# Designing a minibinder against a DUF6054 family protein

The target was a DUF6054 family protein from Eubacteriales Family XIII. Incertae Sedis, possibly a single domain of it.

Target sequence: MGKFVTQMQGNIDEFTRYLEQAMQREKLFSEIRHQFRTKINGVRCCIQVFERYSFRGGNWLTMNVTTLEYVGMLKIVVMVSGGSNNILFKYWSFGVESEARVLEEAKNIIAAYKPIRLG

Starting binder sequence: KEVTITVTDKDGNEATFSSKKPNPKFLKVLLPDADEVIDLLDPSDDFDKKLIKYLKKIKKFLKKLIKKVEKKEQ

Predicted structure:
Amino acid sequence: MGKFVTQMQGNIDEFTRYLEQAMQREKLFSEIRHQFRTKINGVRCCIQVFERYSFRGGNWLTMNVTTLEYVGMLKIVVMVSGGSNNILFKYWSFGVESEARVLEEAKNIIAAYKPIRLG
Amino acid sequence: KEVTITVTDKDGNEATFSSKKPNPKFLKVLLPDADEVIDLLDPSDDFDKKLIKYLKKIKKFLKKLIKKVEKKEQ
Repeated sequence: MGKFVTQMQGNIDEFTRYLEQAMQREKLFSEIRHQFRTKINGVRCCIQVFERYSFRGGNWLTMNVTTLEYVGMLKIVVMVSGGSNNILFKYWSFGVESEARVLEEAKNIIAAYKPIRLG
Repeated sequence: KEVTITVTDKDGNEATFSSKKPNPKFLKVLLPDADEVIDLLDPSDDFDKKLIKYLKKIKKFLKKLIKKVEKKEQ
């Protein structure tokens, strides 16, 4: 499982909309399969679950992005996993789009985010 | 077609789930994700402490949503 954590200033609605659009534009993931949103005592949370089939590797890739907003700050946690619980499958798959490669592309998309309230 | 479910309590706390493939098994994936996020945060950091506290509350809302979705599948 690939994991990435970052923190930045921003608005959760703007960031999560940007992320969905960017994932489609870059063809990393075609659409969000599931989304969960909460608002509790000034903390907003959005969990976005993206899924894609890796034709080259014959497996599913799942990306779970958890975005937490409190007082204008975002904590963003990205988790990428394959559709297999077998660690040997992850090392043996020919042409498999690796969790690390997908995670790196997601990092680049998130790093490119420009919060609207600053610009 | 997307299905949306919202749970609101009397304190104004709100949780919304939407899915193009609603399934209680996928909602259960969200519960381990919340635990994994808590494990990645620093409990000695003031900002992360607040997030950990609220993530535990979010887990309660996820459990409620899973029960609600399971009832619809009966």

All structures and effects came from comparing computer predictions, and none was measured.

## Aspartate 33 to tyrosine, phenylalanine 47 to tryptophan, lysine 50 to arginine, tyrosine 54 to phenylalanine

The binder's loop residue Asp33 touched target Met79. In its third helix, Phe47 lay against target Gln7, Tyr70, Met73 and Lys75, Lys50 against Tyr70, and Tyr54 against Asn41 and Val43.

Carrying these changes, the candidate was predicted to bind about as before, so the starting design remained the incumbent. Tyr33 and Arg50 hydrogen-bonded to target Thr66 and Tyr70, respectively, and both replacement rings stayed well packed. Losses elsewhere, including a salt bridge to target Lys3, may have offset the gains.

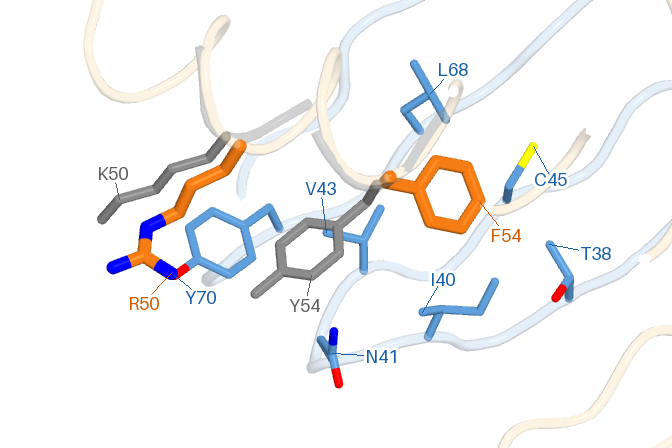
Tyrosine 54 to phenylalanine and lysine 50 to arginine near target Ile40, Val43 and Tyr70, with old side chains gray, new ones orange and target residues blue. Here and below, any dashes link polar atoms that lie close in one sampled model; a bond that most other predictions lack is treated as absent in the text.

## Serine 18 to threonine, leucine 30 to alanine

Ser18, in the binder's second strand, paired backbones with target Gln35. Leu30, in the first helix, grazed target Phe36, Ile47 and Val49.

In the models, these changes appeared to boost binding greatly, and the candidate became the incumbent. Thr18 kept the pairing, and Ala30's backbone hydrogen-bonded to target Asn64. Threonine suits strands, and alanine may have allowed a closer approach, but neither was tested alone.

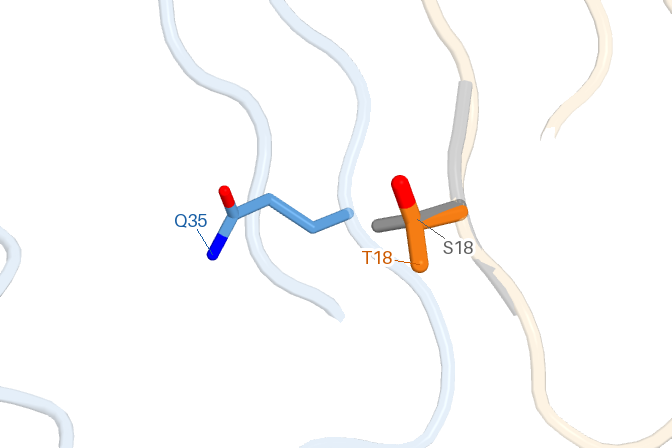
Serine 18 to threonine beside target Gln35.

## Leucine 40 to alanine, phenylalanine 61 to isoleucine

The binder's Leu40, in the second helix, rested on target Lys3 and Val5, while Phe61, in the third, covered target Phe36 and Ile40.

In the presence of these changes, predicted binding was diminished, and the incumbent stayed. Ile61 kept both partners, but Ala40 scarcely reached the target, suggesting that a methyl group was too short there.

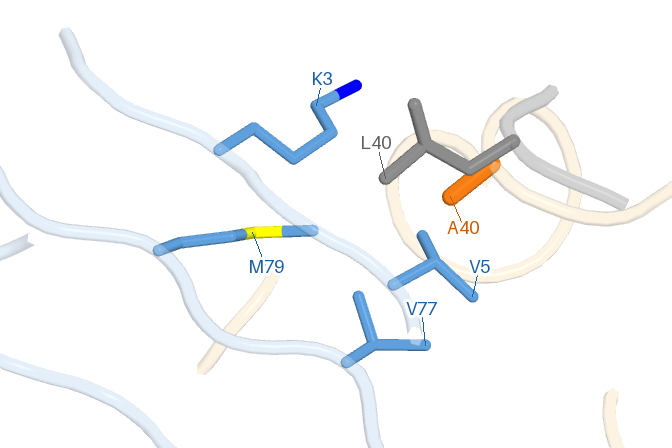
Leucine 40 to alanine near target Lys3 and Val5.

## Alanine 15 to leucine, phenylalanine 17 to isoleucine, leucine 62 to glutamate, leucine 65 to alanine

All four binder residues met target Phe36, though Leu65 only faintly. Phe17, on the pairing strand, also touched target His34 and Gln35, and third-helix Leu62 touched Ile47.

These changes strongly disfavored modelled binding and were dropped. Leu15 added target Thr38, but Ile17 retained only Phe36, and Glu62 and Ala65 made no lasting contact. Thinning the hydrophobic cover over Phe36 and placing a charge nearby probably hurt.

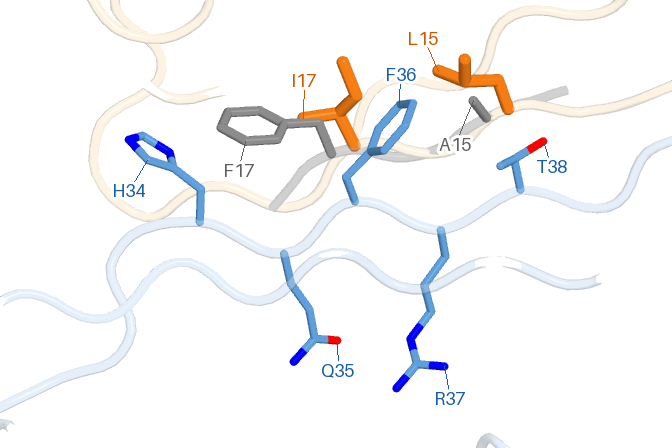
Phenylalanine 17 to isoleucine and alanine 15 to leucine near target His34, Phe36 and Thr38.

## Lysine 20 to glutamine, phenylalanine 47 to glutamine

The binder's Lys20, ending the pairing strand, brushed target Glu31 and Arg33. Phe47 occupied the patch around target Tyr70 and Met73.

With these changes applied, expected binding was greatly reduced, and the incumbent held. Gln20 hydrogen-bonded to target Arg33's backbone, but Gln47 kept only Tyr70. Losing a large nonpolar side chain, or the positive charge near Glu31, could have been responsible.

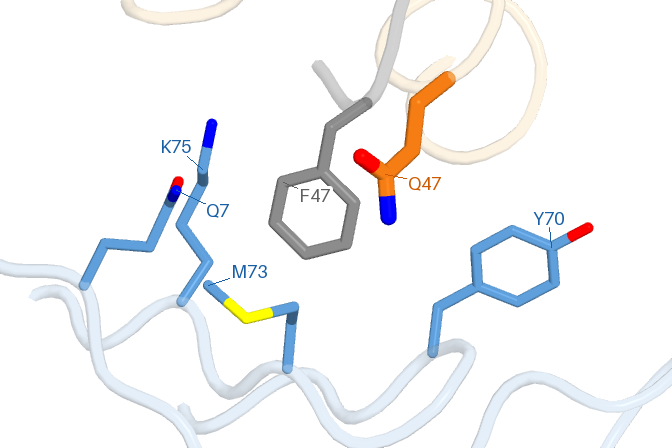
Phenylalanine 47 to glutamine among target Gln7, Tyr70, Met73 and Lys75.

## Leucine 31 to tyrosine, glutamate 36 to isoleucine, leucine 55 to glutamate, leucine 65 to histidine

The binder's Leu55, in the third helix, sat on target Leu68. The others made glancing contacts: Leu31 near target Ile47, Glu36 near Met79, and Leu65 near Phe36.

So altered, the binder was predicted to bind far less readily and was discarded. Tyr31 reached target Phe36 and Ile36 settled on Met79, but Glu55 largely left Leu68 and His65 had no stable partner. A carboxylate likely suited that greasy surface poorly.

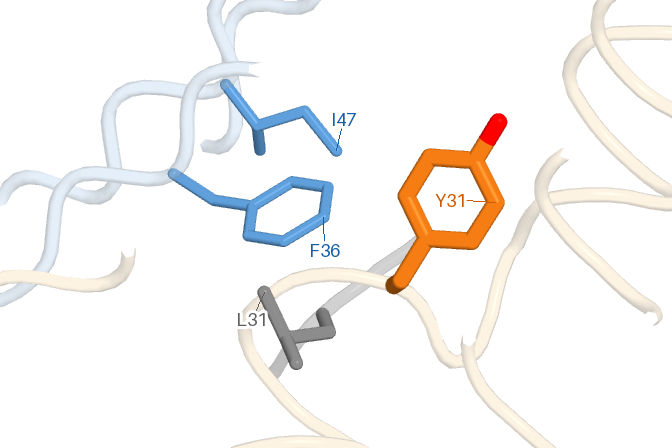
Leucine 31 to tyrosine near target Phe36 and Ile47, with the old binder laid onto the new pose.

## Threonine 16 to isoleucine, lysine 50 to tyrosine, leucine 51 to phenylalanine, leucine 62 to alanine

The binder's Thr16 paired backbones with target Arg37. Along the third helix, Lys50 touched target Val43 and Tyr70, Leu51 touched Leu68 and Lys75, and Leu62 touched Phe36 and Ile47.

By prediction, this set compromised binding, so it was not kept. Ile16 preserved the pairing and both new rings broadened their contacts, but Ala62 only skimmed target Phe36. That gap may have outweighed the added packing.

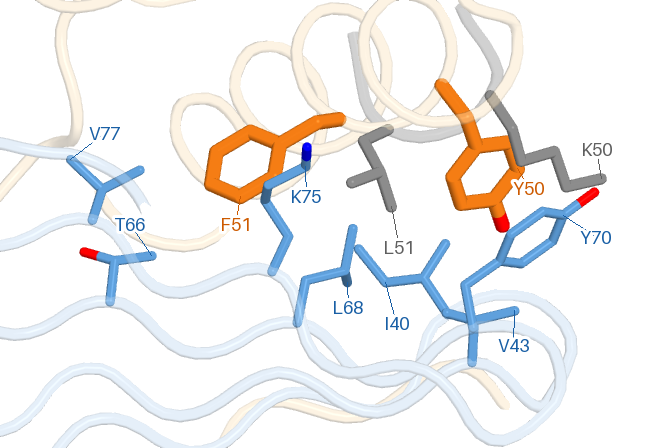
Leucine 51 to phenylalanine and lysine 50 to tyrosine near target Leu68, Tyr70 and Lys75.

## Alanine 15 to glutamine, lysine 21 to leucine

The binder's Ala15 faced target Phe36, and Lys21, in the following loop, lightly touched target His34.

With this pair present, modelled binding was sharply diminished, and the incumbent remained. Leu21 leaned on target His34, while Gln15 traded Phe36 for Thr38, and neighboring Glu14 lost its backbone hydrogen bond. A larger residue at binder position 15 may have crowded the strand.

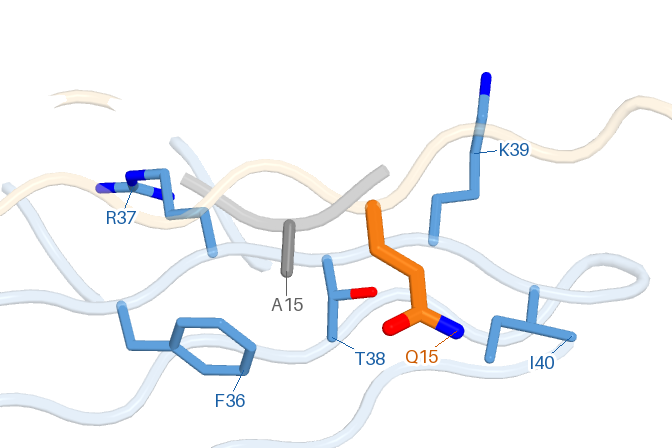
Alanine 15 to glutamine near target Phe36 and Thr38.

## Lysine 20 to glutamate, glutamate 36 to proline

The binder's Lys20 lay loosely by target Glu31 and Arg33, and second-helix Glu36 by target Met1 and Met79.

These changes weighed heavily against predicted binding and were set aside. Pro36 contacted target Met79, and Glu20 only brushed Arg33. The contacts explained little, though repulsion from target Glu31 or proline straining the helix was plausible.

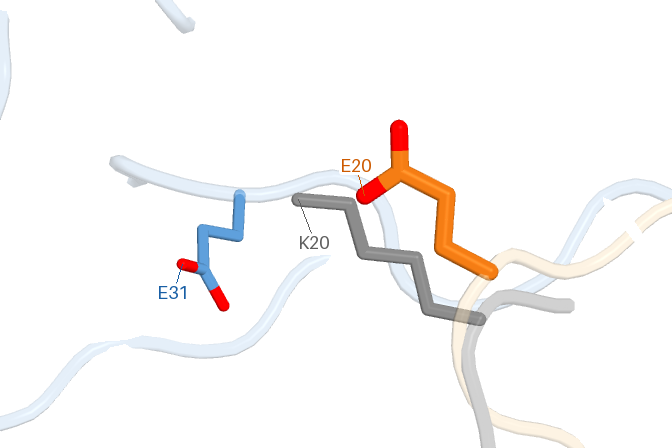
Lysine 20 to glutamate near target Glu31.

## Lysine 57 to histidine, leucine 62 to proline

In the binder's third helix, Lys57 touched target Ile40, and Leu62 bridged target Phe36 and Ile47.

Once these changes were applied, computed binding fell steeply, leaving the incumbent in place. His57 kept its partner, but Pro62 lost both, and nearby Ile58 and Phe61 also shed contacts. Proline, unable to donate a backbone hydrogen bond, probably distorted the helix.

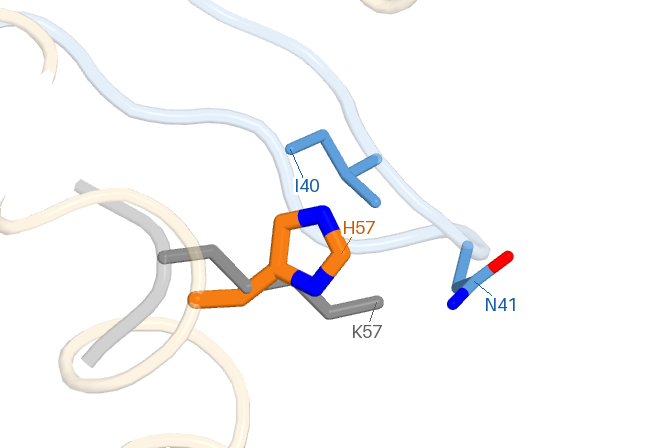
Lysine 57 to histidine beside target Ile40 and Asn41.

## Phenylalanine 17 to isoleucine, phenylalanine 26 to methionine, leucine 51 to valine, leucine 55 to arginine

The binder's Phe17 spanned target His34 to Phe36, and first-helix Phe26 touched target His34, Val49, Glu51 and Thr62. Leu51 and Leu55 shared target Leu68.

This candidate was predicted to bind less readily and was dropped. Ile17 barely reached the target, Val51 kept only Leu68, and Met26 and Arg55 had no persistent contacts. Hydrophobic packing thinned in several places, so no single cause stood out.

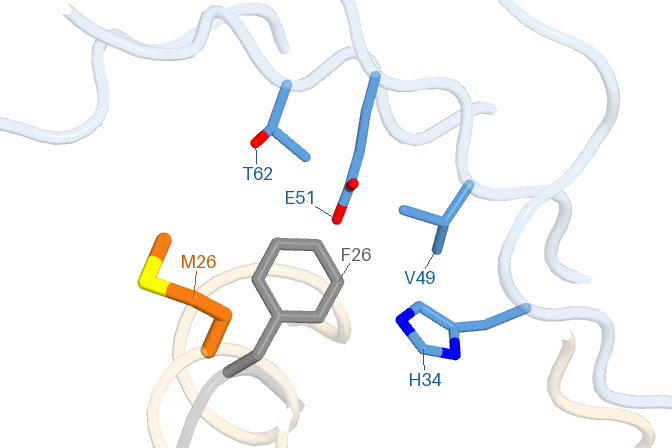
Phenylalanine 26 to methionine near target His34, Val49, Glu51 and Thr62.

## Glutamate 2 to arginine, phenylalanine 26 to threonine, alanine 34 to threonine, isoleucine 58 to valine

The binder's Glu2, near the N-terminus, and second-helix Ala34 had no regular target partners. Phe26 lay on the patch around target His34, and third-helix Ile58 on Phe36 and Thr38.

According to the models, these changes boosted binding, and the candidate became the incumbent. Arg2 hydrogen-bonded to target Ile32's backbone, and the binder's Lys21 gained a backbone hydrogen bond to target Arg33. Neither threonine engaged the target, and Val58 did so only lightly. Better anchoring at the strand's end may have helped, and Phe26's ring appeared dispensable.

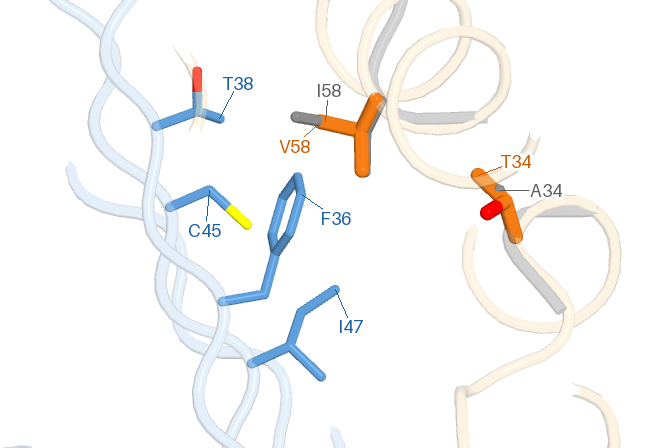
Isoleucine 58 to valine and alanine 34 to threonine, with target Phe36, Thr38, Cys45 and Ile47.

## Leucine 51 to phenylalanine, leucine 62 to phenylalanine

The binder's Leu51 contacted target Leu68 and Lys75, and Leu62 contacted target Phe36 and Ile47.

In the presence of both rings, predicted binding was diminished, and the incumbent stayed. Phe62 kept the same partners, while Phe51 spread toward target Val43 and Tyr70. The binder's Phe47 lost target Gln7 and Lys75, hinting at crowding between neighboring rings.

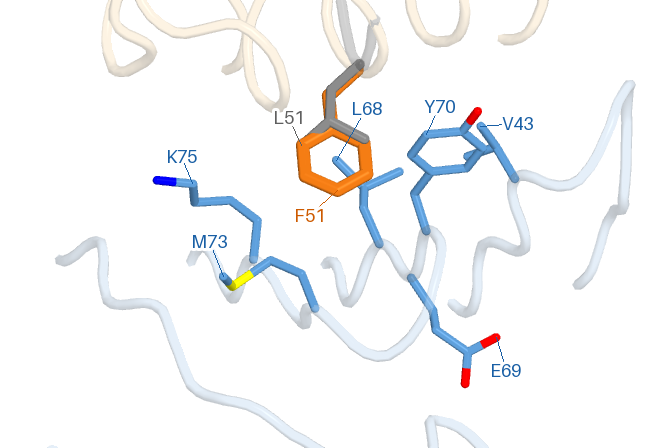
Leucine 51 to phenylalanine near target Val43, Leu68, Tyr70 and Lys75.

## Lysine 21 to arginine, leucine 27 to valine, proline 32 to leucine, phenylalanine 47 to tyrosine

The binder's Lys21 hydrogen-bonded to target Arg33, first-helix Leu27 touched His34, and loop residue Pro32 touched Ile47 and Asn64. Phe47 filled its patch beside target Tyr70.

These changes disfavored computed binding and were not retained. Tyr47 hydrogen-bonded to the backbones of target Tyr70 and Met73, but Arg21 lost its bond, and Val27 and Leu32 disengaged. The new polar contacts apparently could not compensate.

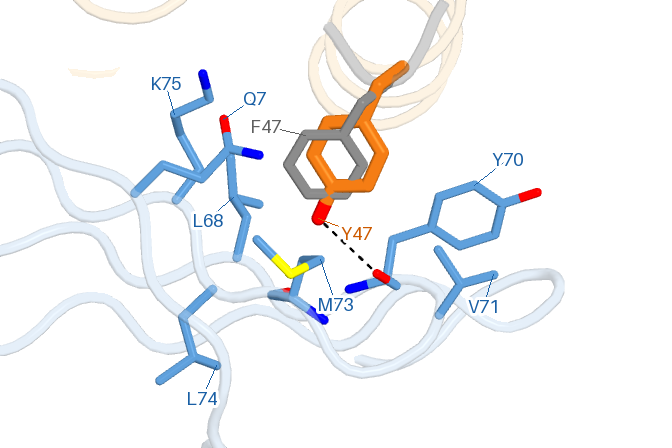
Phenylalanine 47 to tyrosine near target Tyr70, Val71 and Met73.

## Phenylalanine 47 to leucine, leucine 51 to phenylalanine

These binder residues, a helical turn apart, shared target Lys75, with Phe47 also on Gln7, Tyr70 and Met73, and Leu51 on Leu68.

With the swap applied, predicted binding was roughly maintained, and the incumbent held. Leu47 kept target Tyr70 and Met73, while Phe51 covered Val43, Leu68, Tyr70 and Lys75. The pair seemed able to trade bulk.

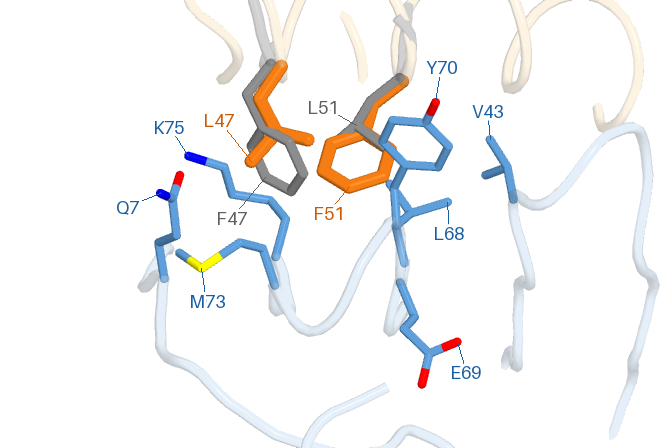
Leucine 51 to phenylalanine and phenylalanine 47 to leucine near target Leu68, Tyr70 and Met73.

## Asparagine 13 to phenylalanine, tyrosine 54 to glutamate, lysine 57 to valine, leucine 62 to tryptophan

The binder's Asn13 and Lys57 flanked target Ile40, and Leu62 met Phe36 and Ile47. Tyr54 nestled among target Ile40, Val43, Cys45 and Leu68, hydrogen-bonding to the backbones of Thr38 and Cys45.

This candidate was predicted to bind far less readily and was discarded. Phe13, Val57 and Trp62 kept their partners. Glu54 hydrogen-bonded to target Asn41 but abandoned Cys45, Leu68 and both backbone bonds, probably leaving a hydrophobic pocket underfilled.

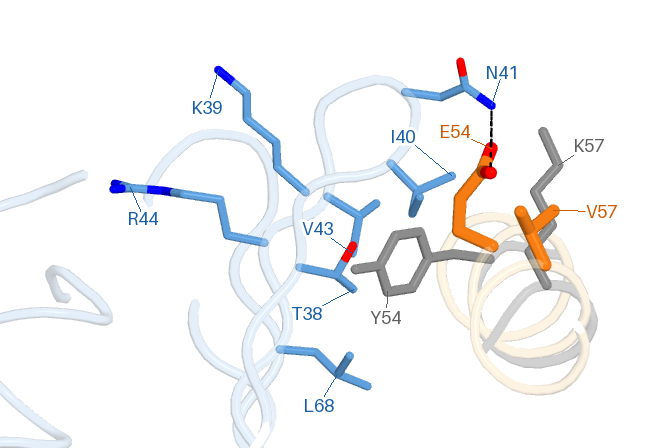
Tyrosine 54 to glutamate and lysine 57 to valine near target Ile40, Asn41 and Val43.

## The final design and what the target favored

The best design combined serine 18 to threonine and leucine 30 to alanine with glutamate 2 to arginine, phenylalanine 26 to threonine, alanine 34 to threonine and isoleucine 58 to valine. It had a confidently modelled interface and was predicted to bind far better than the start.

Final binder sequence: KRVTITVTDKDGNEATFTSKKPNPKTLKVALPDTDEVIDLLDPSDDFDKKLIKYLKKVKKFLKKLIKKVEKKEQ

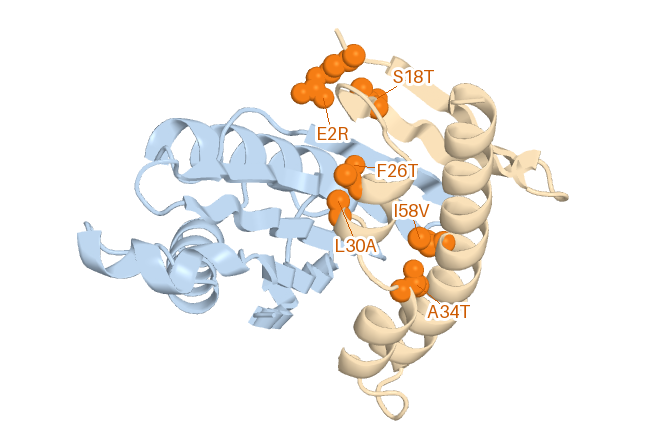
The final complex, with the target pale blue, the binder pale orange and changed side chains as orange spheres.

The predictions favored a binder strand paired with target Arg33 to Thr38, beside a helix covering the target's hydrophobic sheet. Around target Phe36, they favored the binder's small Ala15, aromatic Phe17 and medium-sized Leu62. Around target Leu68 and Tyr70, they favored large hydrophobic residues at binder positions 47 and 51, a ring at 54 and leucine at 55. Leu40 against target Val5 and Lys20 near target Glu31 also seemed worth keeping.

Because changes came in groups, these preferences remained inferences. The predictions argued against charges at binder positions 54, 55 and 62, proline within helices, and bulk added merely to gain contacts.